Tuning a nanobody against a PCI domain-containing protein

The target is a PCI domain-containing protein from the leotiomyceta fungi, possibly just one domain of it: MEQIKALNALEPFLALTKSATSPRAVIDLITRATAAPGTYIFTELLLTPQIQALSTGTPEQAAYLTLLEIFSYGTYIDYTSNPSLPTLSPAQTLKLRQLSFLTLAKILPT

The starting binder is a nanobody (VHH): DVQLQESGGGLVQAGGSLRLSCAASGSSISNYSVGWWRQAPGKEREFVARIPLAGIQLLADSVKGRFTISIDSAENTLALQMNRLKPEDTAVYYCFARNSSLYWGQGTQVTVSS

The site is mostly helical. It offers the target's hydrophobic Leu46, Leu47 and Tyr73, its polar Gln52 and acidic Glu69, and a stretch where Ser55 and Thr56 lead into a loop at Gly57. The nanobody meets it with CDR2, CDR3 and the framework residues Trp37, Phe47 and Trp104.

All structures and binding changes here are a computer model's predictions, not laboratory observations. Residues are numbered sequentially along each chain, not by an antibody scheme. Every mutation is in the nanobody, and each candidate is compared with its parent, the best design so far.

1. What does R50K+R98N do? In CDR2, Arg50 hydrogen-bonds to target Gln52 and forms a salt bridge with target Glu69. In CDR3, Arg98 hydrogen-bonds to the target backbone at Ser55 and Gly57. Result: the candidate ranks lower, with no reliable binding position. Lysine keeps the charge but lacks arginine's branched hydrogen-bonding tip, and asparagine is much shorter, so either could be responsible.

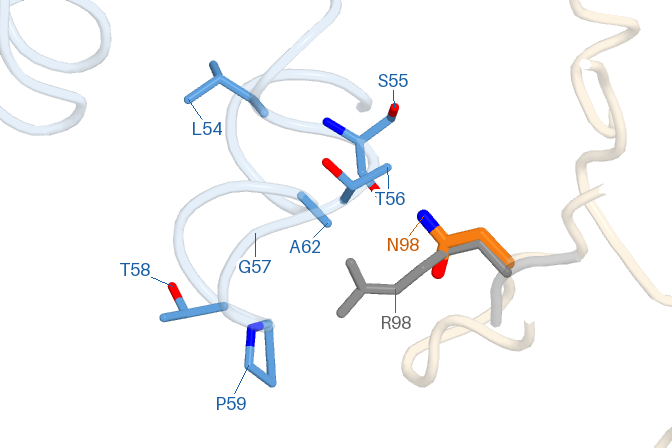
R98N laid onto the parent's pose near target Ser55 and Gly57, with the old side chain gray, the new one orange and target residues blue. In every panel, a dashed line is a polar contact in that particular model; some don't hold up in repeat predictions, and the text doesn't count them.

2. How does P52G+L58K fare? Both positions are in CDR2, where Pro52 rests against target Glu69 and Leu58 against target Leu46 and Leu47. Result: it underperforms in silico, and its placement is uncertain. Glycine may loosen the loop, while lysine brings a charge to a hydrophobic patch.

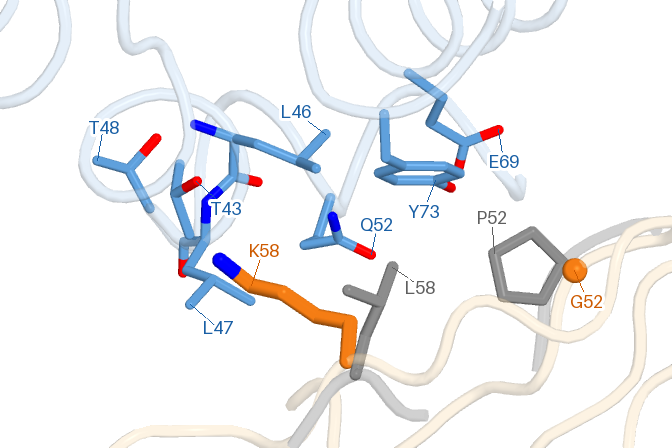
P52G+L58K on the parent's pose, near target Leu46, Leu47 and Glu69.

3. What about I56M, at the CDR2 isoleucine that leans on target Tyr73? Result: the mutation is predicted to weaken binding, and no dependable complex emerges. Methionine is also hydrophobic, but its flexible, unbranched chain may fit the ring less snugly.

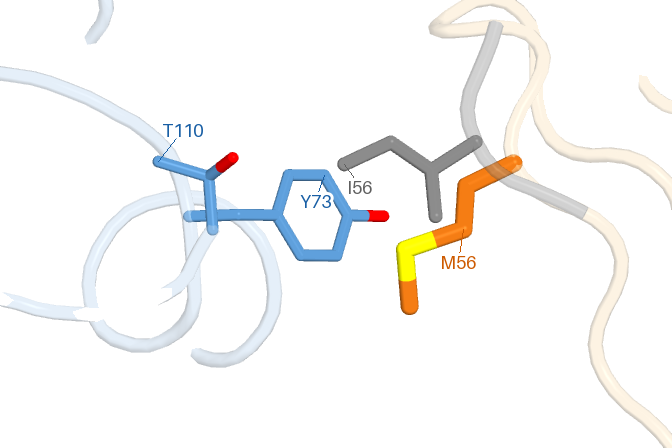
I56M with target Tyr73 and Thr110.

4. Where does R50V+R98Q rank? It replaces the arginine that engages target Gln52 and Glu69 and the one that holds the target backbone at Ser55 and Gly57. Result: lower than the parent, without a trustworthy docking. Valine can make neither of Arg50's polar bonds, and glutamine may fall short of the backbone.

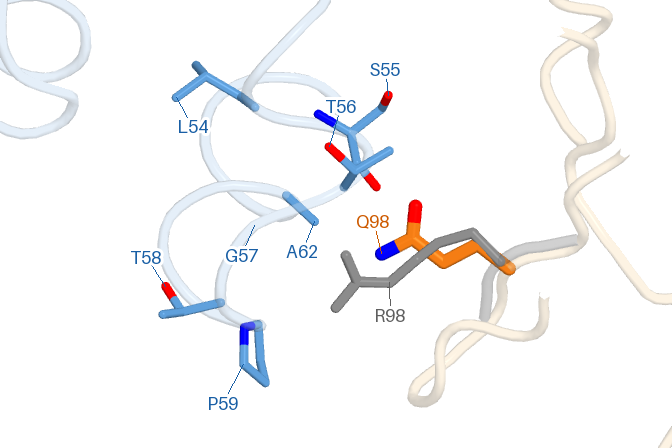
R98Q on the parent's pose, beside the target stretch from Leu54 to Pro59.

5. What follows from G55R+L59V in CDR2? Gly55 has no lasting contact with the target, and Leu59 only grazes target Leu47. Result: the candidate outperforms in silico and becomes the parent. Arg55 finds no steady partner and Val59 still just brushes that leucine, so the contacts leave the gain unexplained.

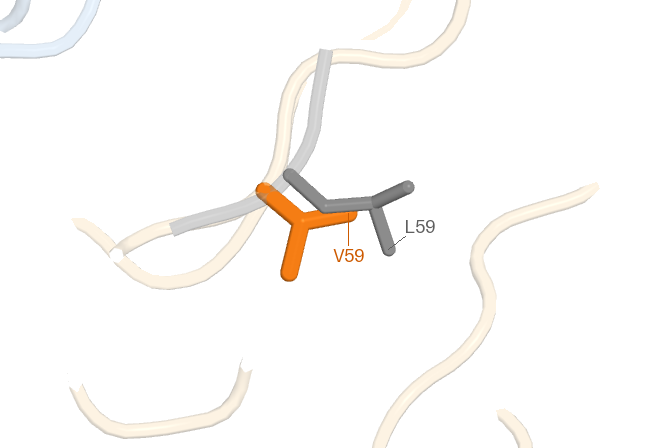
L59V, with no target residue close enough to draw.

6. How does I56T affect the position lying against target Tyr73? Result: it ranks lower. Thr56 still meets the tyrosine, and the binder's Arg50 adds a contact with target Leu65. Threonine keeps isoleucine's branching but is smaller and more polar, which probably suits the ring less well.

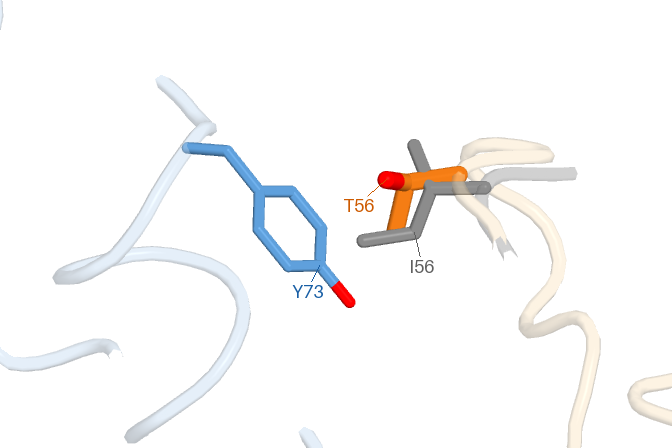
I56T beside target Tyr73.

7. What happens with R50H+R98H? Arg50 now touches target Ser55 as well as Gln52 and Glu69, while Arg98 still bonds to the target backbone. Result: the pair is predicted to weaken binding greatly, and the model cannot place the nanobody with confidence. Histidine is shorter and mostly uncharged, so it probably reproduces neither arginine's reach nor its charge.

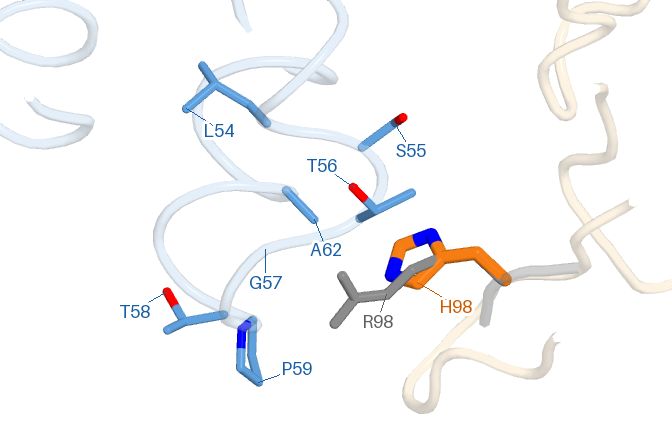
R98H on the parent's pose, near target Ser55, Thr56 and Gly57.

8. And R50Y+I56L? These mutations replace the partner of target Gln52, Ser55 and Glu69 and the isoleucine on target Tyr73. Result: the candidate ranks far lower, with no convincing arrangement on the target. Tyrosine cannot form the salt bridge, and leucine moves the branch point next to the target's ring, but their effects cannot be separated.

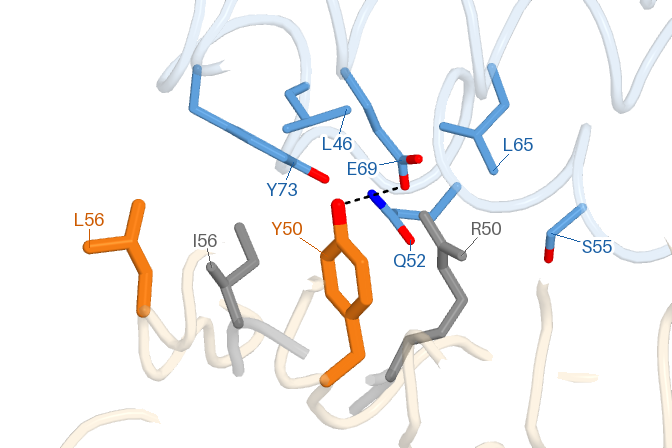
R50Y+I56L with target Gln52, Ser55, Glu69 and Tyr73.

9. What does V59M+R98Y bring? Val59 skims target Leu47, and Arg98 bonds to the target backbone at Ser55 and Gly57. Result: it underperforms badly in silico, and its binding mode is unresolved. Losing the arginine's hydrogen bonds seems the likelier cause, although the methionine may contribute.

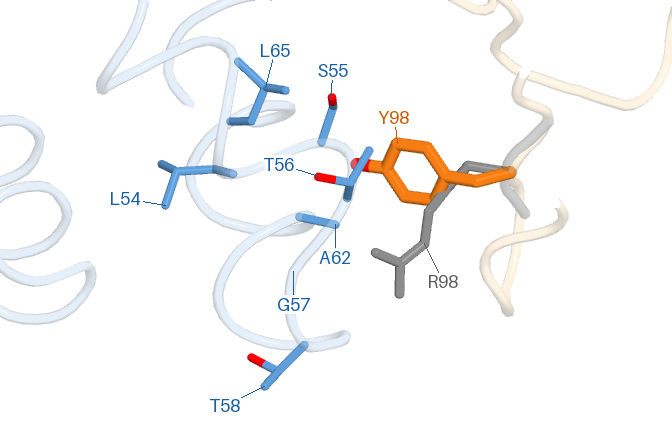
R98Y on the parent's pose, near target Ser55, Gly57 and Leu65.

10. What does F96Y do at a CDR3 phenylalanine that only lightly touches target Ser55? Result: the candidate ranks lower. Tyr96 hydrogen-bonds to that serine and presses on target Thr56, so added contacts need not mean a higher rank. Burying the hydroxyl may cost more than its bond returns.

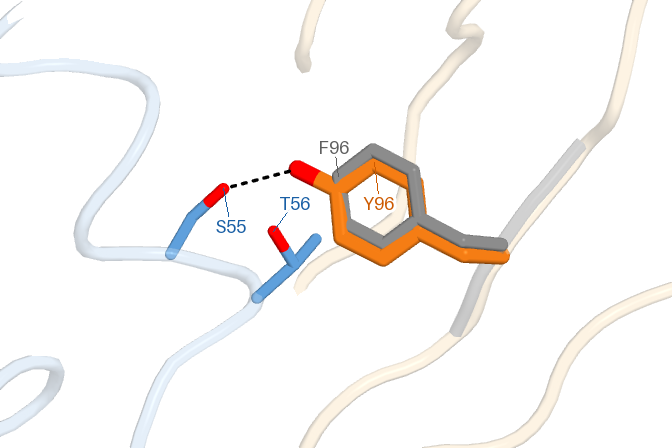
F96Y with target Ser55 and Thr56.

11. How does F96W fare at that same light contact with target Ser55? Result: it is predicted to weaken binding. Trp96 lies against target Ser55 and Thr56, and the binder's Pro52 and Arg98 gain contacts with target Tyr73 and Ala62, respectively. However, Arg50 loses its hydrogen bond to target Gln52. Both enlargements of Phe96 rank lower, which suggests that room is limited.

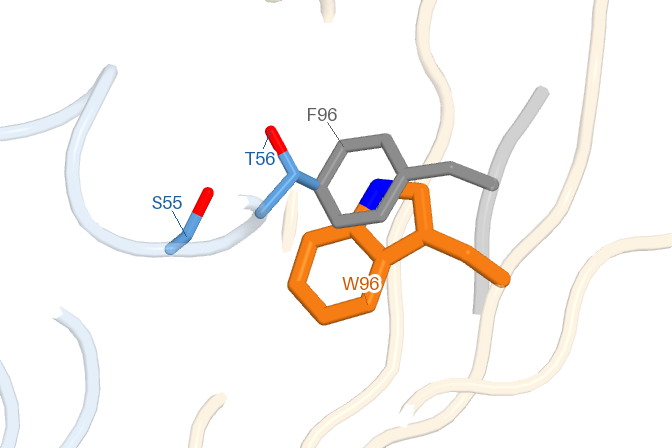
F96W with target Ser55 and Thr56.

12. What comes of P52A, at the CDR2 proline resting on target Glu69? Result: the candidate ranks far higher and is the new parent. Ala52 keeps that contact, the binder's Leu53 now settles against target Glu69 and Ile70, and Arg55, carried from candidate 5, forms a salt bridge with target Asp78. Removing proline's backbone constraint probably lets the loop seat its other side chains better.

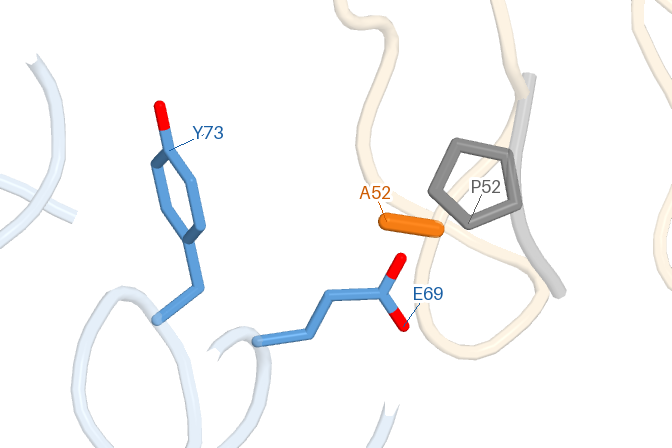
P52A with target Glu69 and Tyr73.

13. How does I56T behave in this parent, where Ile56 still contacts target Tyr73? Result: it underperforms by a wide margin in silico, this time with no dependable placement. The reseated loop appears to rely even more on isoleucine's hydrophobic fit.

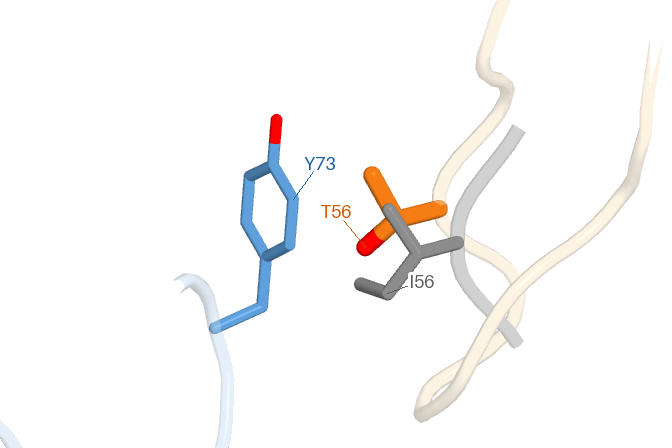
I56T next to target Tyr73.

14. What is the effect of R55M+L58W? Arg55 pairs with target Asp78, and Leu58 sits against target Leu46, Leu47 and Tyr73. Result: binding is predicted to weaken sharply. Met55 has no steady contact, and Trp58 keeps the two leucines but trades the tyrosine for target Gln52. The binder's Ala52 and Leu53 both leave target Glu69, and Leu53 also leaves target Ile70. The lost salt bridge, the bulky ring or both may unseat CDR2.

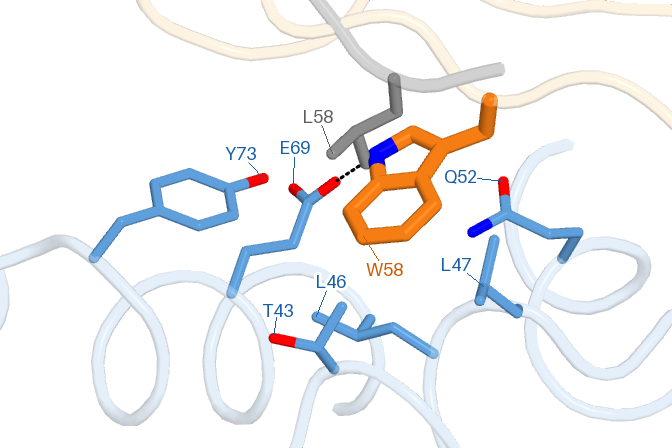
R55M+L58W, showing L58W among target Leu46, Leu47, Gln52 and Tyr73.

15. Where does A52G+S101N land? Ala52 touches target Glu69, while Ser101 in CDR3 has no regular target partner. Result: far lower in the ranking, with the complex left uncertain. As in candidate 2, glycine may leave CDR2 too flexible, though neither candidate tests it alone.

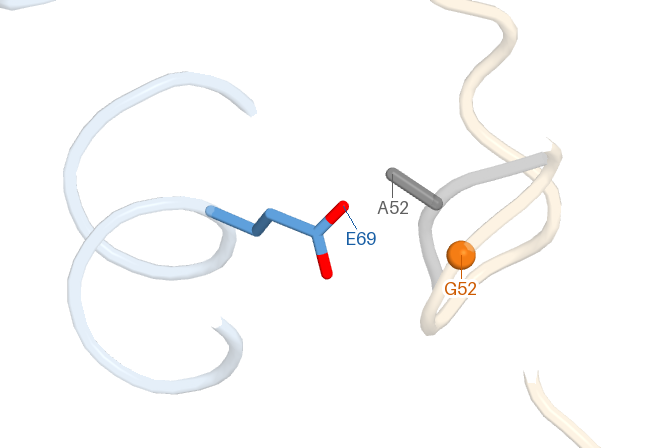
A52G beside target Glu69.

16. What does R98I do by itself? Arg98 bonds to the target backbone at Ser55 and Gly57 and now also lies against target Ala62. Result: the candidate ranks far lower and has no credible docked position. Isoleucine's side chain cannot donate hydrogen bonds, and this single mutation supports the inference that the arginine is an anchor.

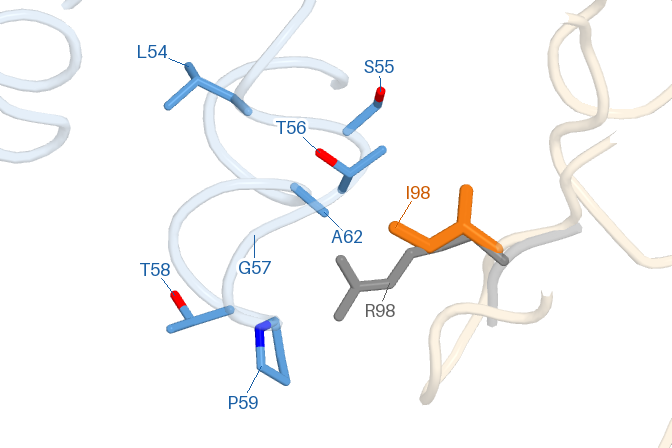
R98I on the parent's pose, near target Ser55, Gly57 and Ala62.

17. What about N31S+S101D? Neither Asn31 in CDR1 nor Ser101 in CDR3 touches the target consistently. Result: it ranks about level with the parent, which is retained. The new residues also stay clear of the target, which probably explains the tolerance.

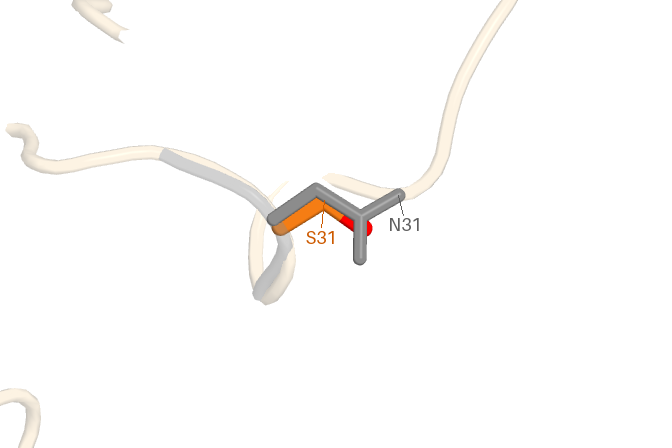
N31S, with no target residue within drawing range.

18. How does A54K+L102A compare? Ala54 in CDR2, initially against target Tyr73, has no stable contact in this parent, and Leu102 in CDR3 rests on target Thr56. Result: the candidate outperforms in silico, and both mutations are kept. Neither Lys54 nor Ala102 touches the target steadily, so the contacts do not account for the gain, and neither mutation can be credited alone.

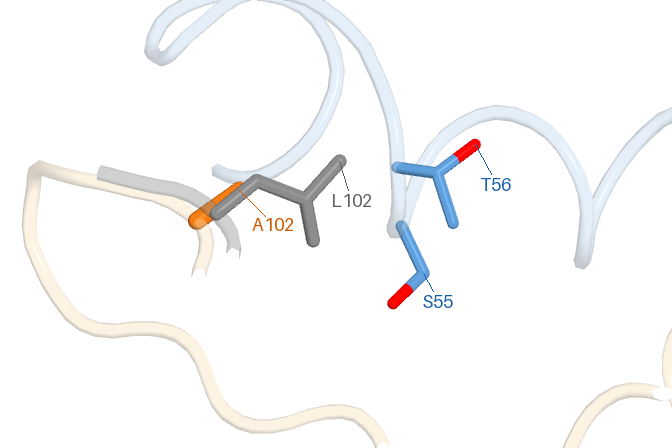
L102A near target Ser55 and Thr56.

The best design is candidate 18, which carries P52A+A54K+G55R+L59V+L102A. It ranks far higher than the start and has a confidently predicted interface. Its sequence is: DVQLQESGGGLVQAGGSLRLSCAASGSSISNYSVGWWRQAPGKEREFVARIALKRIQLVADSVKGRFTISIDSAENTLALQMNRLKPEDTAVYYCFARNSSAYWGQGTQVTVSS

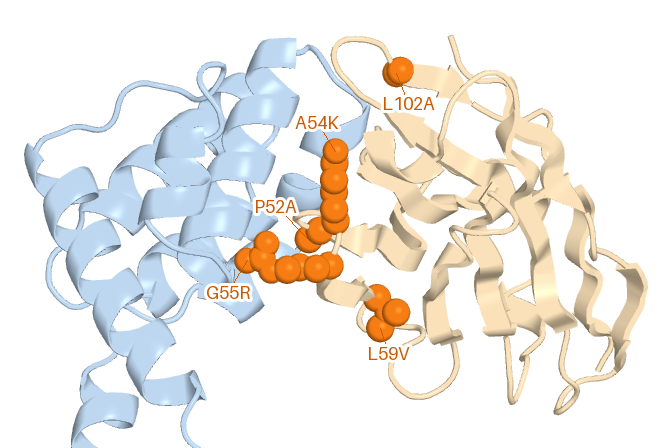
The final complex, with the target pale blue, the binder pale orange and the side chains that differ from the start as orange spheres.

For this target, the predictions favor long, positively charged side chains at the polar contacts. The binder's Arg98 holds the target backbone at Ser55 and Gly57, Arg50 engages target Gln52 and Glu69, and Arg55 reaches target Asp78. The case for Arg98 is the most direct, since the other two are only ever changed alongside another position.

They also favor a small alanine at binder position 52, which appears to let CDR2 bring aliphatic side chains onto the target. Leu53 covers target Glu69, Ile70 and Tyr73, Ile56 meets target Tyr73, and Leu58 spans target Leu46, Leu47 and Tyr73. The binder's Phe96 fits against target Ser55 and Thr56, while the framework aromatics Trp37, Phe47 and Trp104, never varied here, together cover target Gln52 and Thr56.

The predictions argue against replacing the three arginines, putting threonine or methionine at binder position 56, enlarging Phe96 or keeping proline at 52. Glycine at 52 and lysine or tryptophan at 58 also look unfavorable, though only paired mutations test them.